Designing a minibinder for ribosome-binding factor A

The target is ribosome-binding factor A from an unclassified Candidatus Arthromitus: MGKFRIDRVNEEIKKAISSCIQNDLRDSRITGLITVTRVDTATDLKTVKVYLSVFDKNRNEIFEILKKSVGKMKNSIARNVKIRFIPEIDLKMDNSIEYSFHIDEILKKTNKEDFNND

The starting binder is: GRKELLELVRKSIRFINYLDERGADASRIGAIMGYIAFALEPYGEPEHDEILSLVKKYQRTDSKEEKRQYLEQFKRVLRRYRRRLEAEQ

The predicted pose of the binder on its target:
């Protein structure tokens, strides 16, 4: 019961923040491809960690702008997620995608499974 | 160069397949697709517009079925890209 509620809240928050980034942020410096990769809401529902991948040459600047936009993200949660209190948002950069892509060990495990052409 | 681009496309195909086969969730798959589009952008090849369009479609839909369809289309574009580059050697 509690576990399934947190999982549902995480999914709803992920959708709300994704929609906010796509539709509600008007700063022209927010460019590139931004993905919410994970949402971890604390069991007491007071805090949420939100992990973002930012693919743009200016990704550090964009991430700082996104941190200043947390108020709009909270508003999106308030509108779209049925929770009693809006959690404090802790934005985290998710660098694992690039790191995983460049690790030769993962690629060595998949070398024998190259696709045939269609 | 062209050798570097071909190796990047090959690596992209292997990586996306590996993660898909291991059951990576949709958000991670979407992020990987986004990274691949970003990494390929500087080369300026015609396939990039199609790749980027599919990444955006994948990320915007809530439908599991549509996500699967866009991912499979994305893989097909990468394989076509690879074949074109290989034929140029």
């Amino acid at each position: 019961m509690g576990k399934f509620r947190i999982d549902r809240v995480n999914e709803e928050i992920k959708k709300a923040i994704s929609s906010c980034i796509q539709n509600d942020l008007r700063d022209s410096r927010i460019t590139g491809l931004i993905t919410v990769t994970r949402v971890d809401t604390a069991t007491d529902l007071k805090t949420v960690k939100v992990y973002l991948s930012v693919f743009d040459k200016n990704r550090n600047e964009i991430f700082e702008i996104l941190k200043k936009s947390v108020g709009k993200m909270k508003n999106s949660i308030a509108r779209n997620v049925k929770i009693r209190f809006i959690p404090e948002i802790d934005l985290k950069m998710d660098n694992s995608i690039e790191y995983s892509f460049h690790i030769d060990e993962i690629l060595k495990k998949t070398n024998k499974e190259d696709f045939n052409n269609d | 160069g062209r050798k570097e681009l071909l190796e990047l496309v090959r690596k992209s195909i292997r990586f996306i397949n590996y993660l898909d086969e291991r059951g990576a969730d949709a958000s991670r798959i979407g992020a990987i697709m986004g990274y691949i589009a970003f990494a390929l952008e500087p080369y300026g090849e015609p396939e990039h517009d199609e790749i980027l369009s599919l990444v955006k479609k994948y990320q915007r839909t809530d439908s599991k079925e549509e996500k699967r369809q866009y991912l499979e289309q994305f893989k097909r574009v990468l394989r076509r890209y690879r074949r074109r580059l290989e034929a140029e050697q």

All structures and binding outcomes here are computed predictions, not measurements.

What happens with valine in place of Ile16, in the binder's first helix? The mutant scores level with the starting design, which remains the incumbent. Neither side chain keeps contact with the target, so losing a methyl group here seems to matter little.

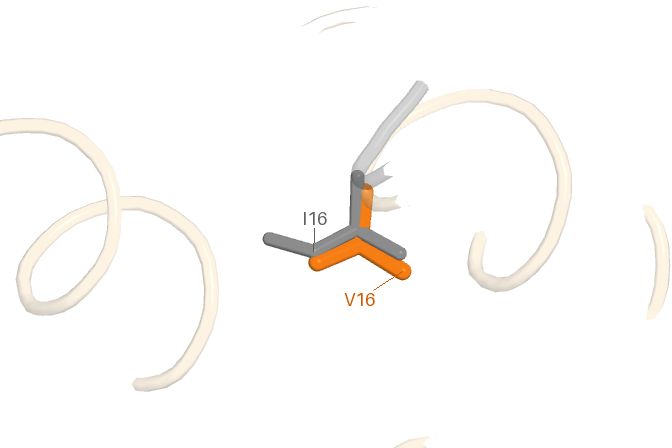
Valine in place of Ile16, with no target residue near enough to draw; close-ups show old side chains in gray, new ones in orange and target residues in blue. Only one of the repeated predictions is pictured each time, with dashes for its possible hydrogen bonds; the text follows the consensus of the predictions, so the two can differ.

How about tryptophan in place of Phe15, methionine in place of Ala31 and lysine in place of Leu52? Together they score far below the incumbent. The original residues rest against the target's Ser100, Phe101, Ile106 and Leu107 (Phe15), Thr35 and Ile97 (Ala31), and Leu33 (Leu52). The mutant has no reliably modelled placement. Added bulk or charge could disturb these largely nonpolar contacts, but no single replacement can be blamed.

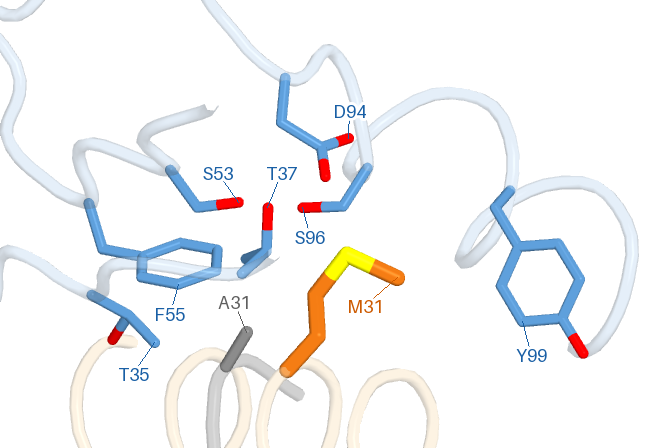
Methionine in place of Ala31, near the target's Thr35, Thr37, Ser53 and Phe55.

What of alanine in place of Gly30, glutamine in place of Glu72 and threonine in place of Val77? This mutant scores above the incumbent and succeeds it, carrying all three forward. Ala30, in the second helix, grazes the target's Thr35 where glycine made no lasting contact, while both fourth-helix positions stay clear of the target. Alanine may steady its helix, though the credit belongs to the group.

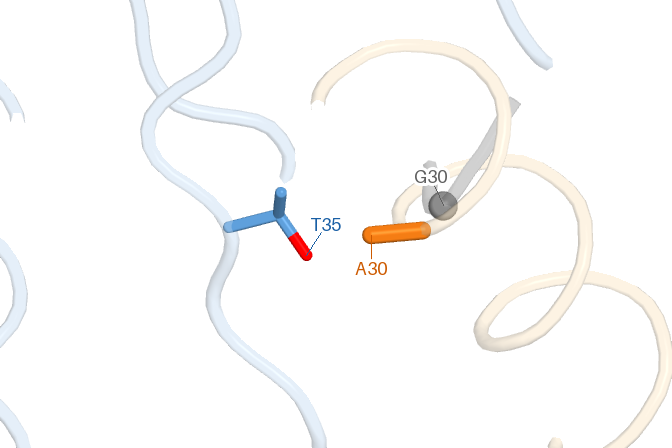
Alanine in place of Gly30, beside the target's Thr35.

What does proline in place of Arg28 do? It scores below the incumbent. From the second helix, arginine lies against the target's Ile97 and hydrogen-bonds to Ser100; proline only brushes Ile97. The lost reach probably hurts, as may proline's tendency to disrupt helices.

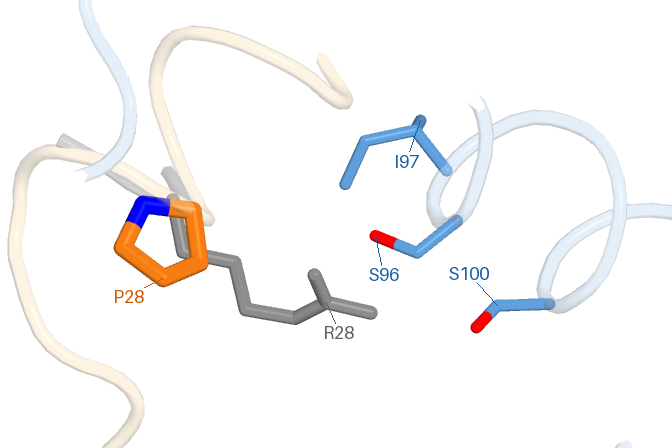
Proline in place of Arg28, with the target's Ser96, Ile97 and Ser100.

And glutamate in place of Arg14, in the first helix? The mutant ties with the incumbent, which stays. Arginine hardly meets the target's Lys108, whereas glutamate forms a salt bridge with it, and the binder's Gln59 gains a backbone hydrogen bond with the target's Gln22. Perhaps water competes too well for these polar groups for the pairings to pay.

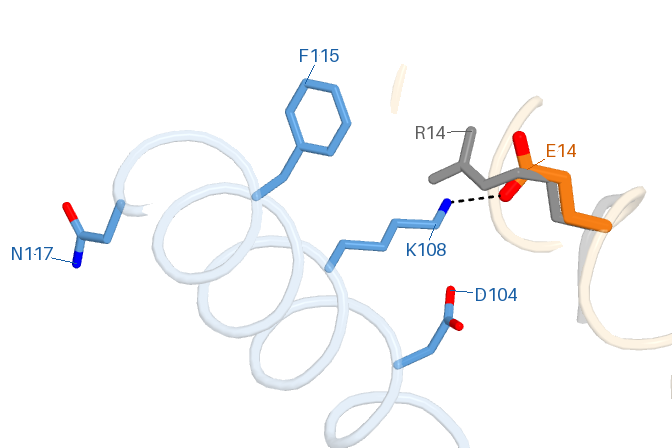
Glutamate in place of Arg14, with the target's Asp104, Lys108, Phe115 and Asn117.

How does leucine in place of Phe15 fare alone? It scores far below the incumbent. Phenylalanine sits against the target's helical Ser100 and Phe101, and with leucine no dependable complex is predicted. Both side chains are hydrophobic, so the broad, flat ring itself seems to count.

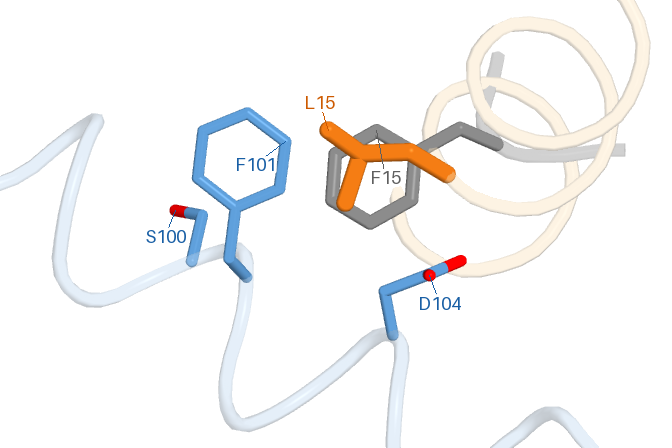
Leucine in place of Phe15, near the target's Ser100, Phe101 and Asp104.

What follows from serine in place of Ala31, in the second helix? The result is a score below the incumbent's. Alanine nestles against the target's Thr35 and Ile97, while serine keeps only Ile97. A hydroxyl may be unwelcome where a plain methyl fits.

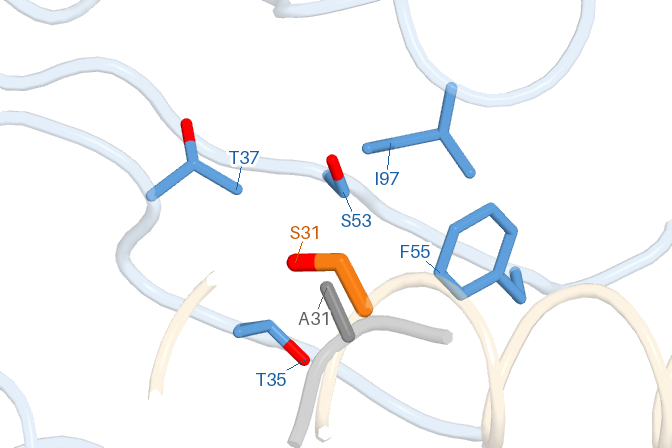
Serine in place of Ala31, among the target's Thr35, Thr37, Ser53, Phe55 and Ile97.

Now take arginine in place of Ser27, on the same helix: what changes? The mutant scores far below the incumbent. Serine hydrogen-bonds to the target's Lys14 and fits against Thr37, but the arginine version cannot be placed with confidence. A long, positive side chain plausibly crowds the site and repels that lysine.

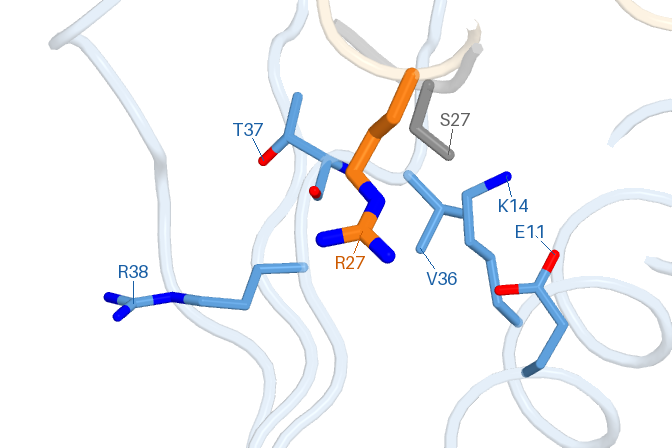
Arginine in place of Ser27, with the target's Glu11, Lys14, Val36, Thr37 and Arg38.

Does methionine in place of Leu52, in the third helix, make a difference? It scores on a par with the incumbent and is not kept. Both residues lean on the target's Leu33, suggesting that either nonpolar shape serves.

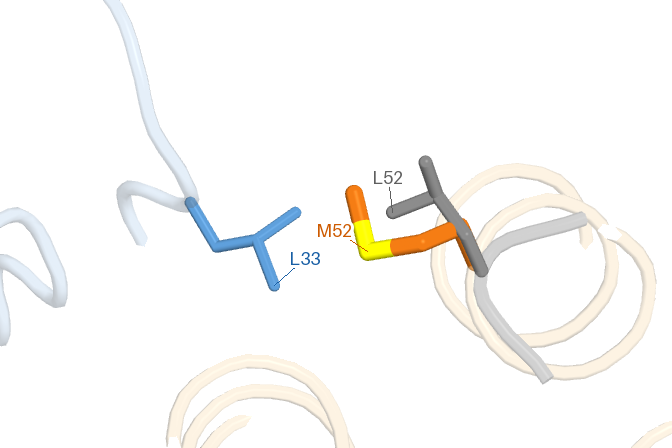
Methionine in place of Leu52, beside the target's Leu33.

What if leucine in place of Phe15 comes with glutamate in place of Asp49 and lysine in place of Arg82? The combination scores below the incumbent. This time leucine is modelled against the target's Ser100 and Phe101, as phenylalanine was, while positions 49 and 82 have no settled contact before or after. The loss fits a preference for the ring, but the contacts do not explain why it is milder than with leucine alone.

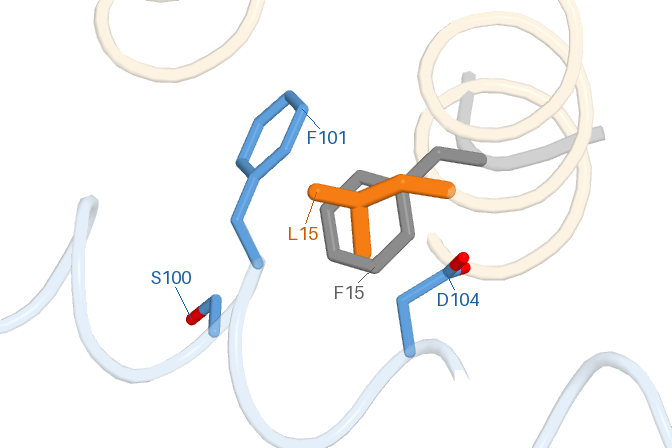
Leucine in place of Phe15, with the target's Ser100, Phe101 and Asp104.

Where do histidine in place of Lys11, phenylalanine in place of Val55 and lysine in place of Arg82 lead? They score about even with the incumbent, which stands. Histidine, in the first helix, still touches the target's Phe101, trades lysine's hydrogen bond to that backbone for one to Asp104, and also meets Glu105. Position 55 stays on the target's Leu33, and position 82 stays clear.

Elsewhere, the binder's Ile32 reaches the target's Phe101 and its Gln59 bonds to the target's backbone at Ile34. However, its Arg28 and Ala31 let go of the target's Ser100 and Thr35, respectively. Gains and losses may cancel.

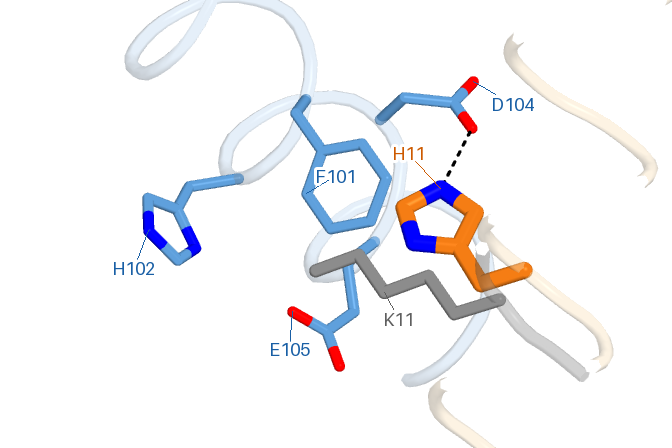
Histidine in place of Lys11, with the target's Phe101, His102, Asp104 and Glu105.

How about threonine in place of Val55, in the third helix? It scores above the incumbent and takes over. Threonine has nearly valine's shape and rests on the same target residue, Leu33. Its hydroxyl might suit a partly exposed spot, but the contacts do not explain the gain.

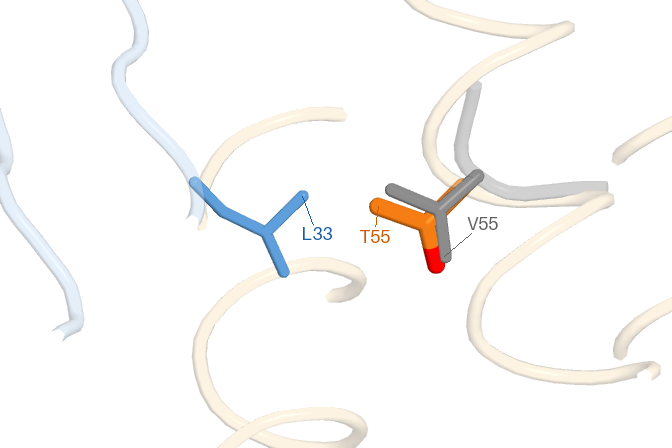
Threonine in place of Val55, beside the target's Leu33.

With Thr55 present, what does serine in place of Ala31 do? Here it scores far below the incumbent. Of alanine's target partners, serine keeps Thr35 and loses Ile97, while adding a hydrogen bond to Ser53. In both serine mutants part of the methyl's packing goes, and a new hydrogen bond apparently cannot repay that.

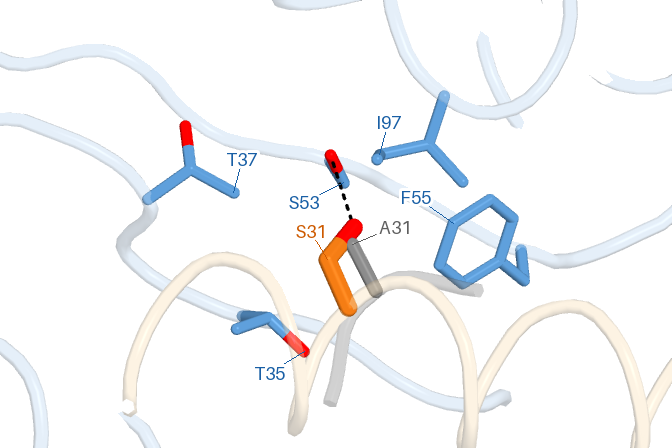
Serine in place of Ala31, with the target's Thr35, Thr37, Ser53, Phe55 and Ile97.

What comes of glutamate in place of Leu8, glutamate in place of Phe38 and arginine in place of Lys56? The mutant scores far below the incumbent. Leu8 had covered the target's Phe101, Phe38 its Phe55 and Asp56, and Lys56 its Leu33; now no trustworthy arrangement emerges. Putting charges against aromatic rings, and near an aspartate, is a likely cause, though the replacements cannot be separated.

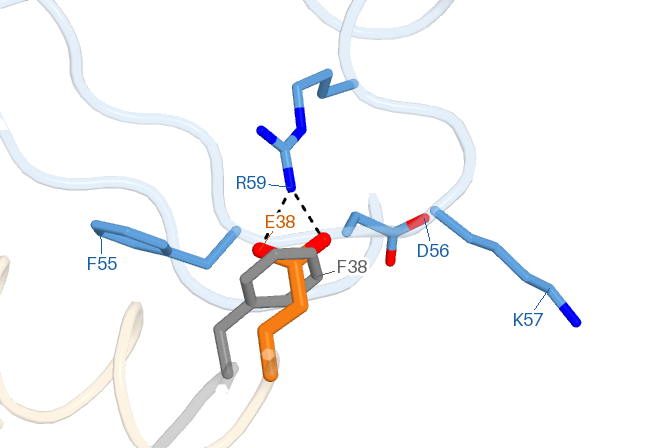
Glutamate in place of Phe38, near the target's Phe55, Asp56, Lys57 and Arg59.

And arginine in place of Glu7, in the first helix? The score is essentially unchanged, and so is the incumbent. Neither residue holds on to the target, which probably lets the charge reverse freely.

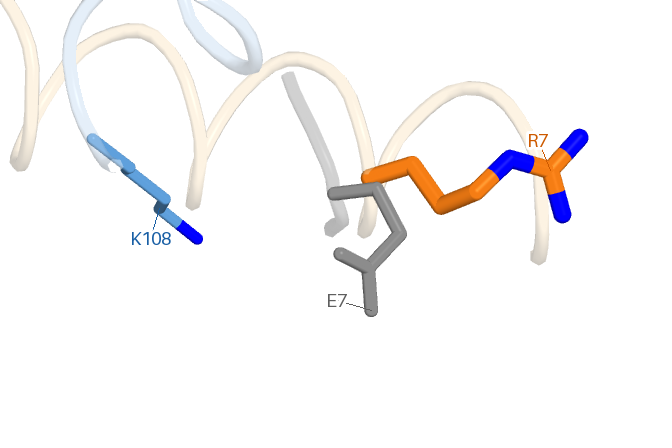
Arginine in place of Glu7, with the target's Lys108.

What happens with glycine in place of Ser27? It scores below the incumbent. Serine's hydrogen bond to the target's Lys14 and its fit against Thr37 give way to glancing contact with those residues, Thr35 and Val36. Taken with the arginine mutant, this suggests a site for a small polar side chain.

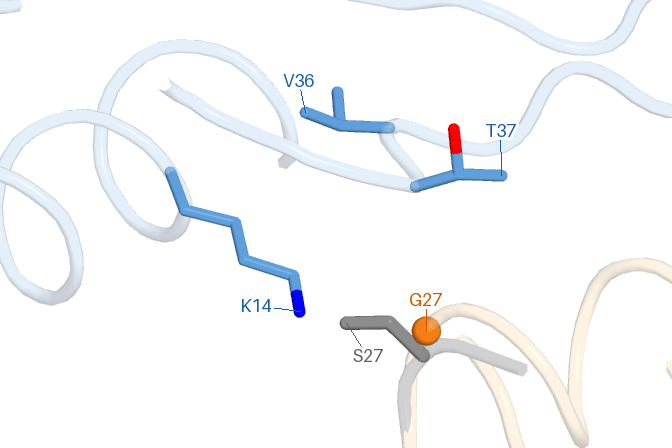
Glycine in place of Ser27, with the target's Lys14, Val36 and Thr37.

What about asparagine in place of Leu19, in the first helix? This mutant scores above the incumbent and is carried forward. Neither residue has a steady target partner, so contacts offer no explanation; the effect may lie in how the binder's own helices settle.

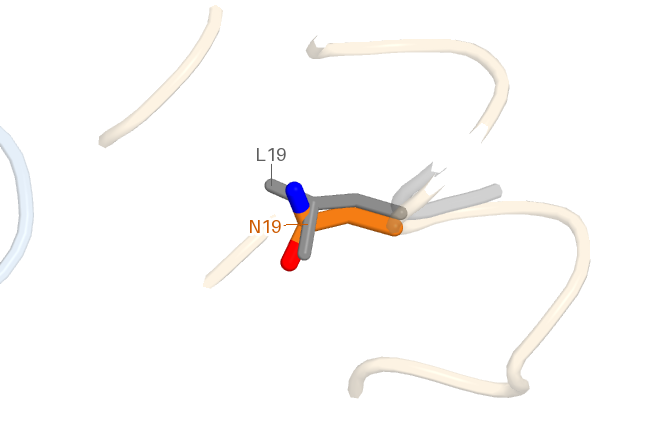
Asparagine in place of Leu19, with no target residue near enough to draw.

How does glycine in place of Ala31 fare? It scores below the incumbent. Where alanine fits against the target's Thr35 and Ile97, glycine merely skims them and Phe55, and the binder's Arg28 also loses its hold on Ile97. Removing the methyl probably leaves a gap and loosens the helix.

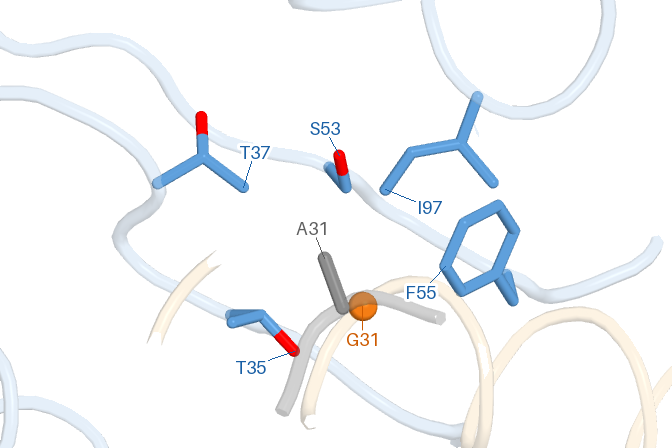
Glycine in place of Ala31, among the target's Thr35, Thr37, Ser53, Phe55 and Ile97.

The best design overall carries Asn19, Ala30, Thr55, Gln72 and Thr77. It scores far above the starting design, with a confidently predicted interface: GRKELLELVRKSIRFINYNDERGADASRIAAIMGYIAFALEPYGEPEHDEILSLTKKYQRTDSKEEKRQYLQQFKRTLRRYRRRLEAEQ

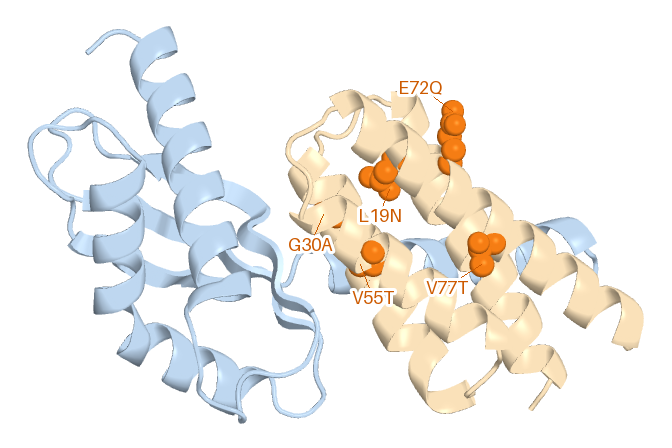
The final complex, with the target in pale blue, the binder in pale orange and side chains that differ from the start as orange spheres.

So what does this target want? The predictions favor nonpolar cover for its helix at Ile97 and Phe101 and for its neighboring strands. On the binder's first helix, Leu8, Lys11 and Phe15 gather at the target's Phe101, and phenylalanine is preferred to leucine at position 15.

On the second helix, the predictions favor small, polar Ser27 toward the target's Lys14, and long Arg28 and compact Ala31 against its Ile97. The binder's Ile32 and Tyr35 also meet that isoleucine, and its Tyr35 and Phe38 cover the target's Phe55, though none of these is tested alone. On the third helix, leucine or methionine at 52, Thr55 and Lys56 surround the target's Leu33, while Gln59 hydrogen-bonds to its Thr35.

The predictions argue against arginine or glycine at binder position 27, proline at 28, serine or glycine at 31 and, less certainly, charges in place of nonpolar contacts. Extra salt bridges and hydrogen bonds do not guarantee better predicted binding. The computed gains come from modest replacements at the edge of the interface or away from it, with the central packing left intact.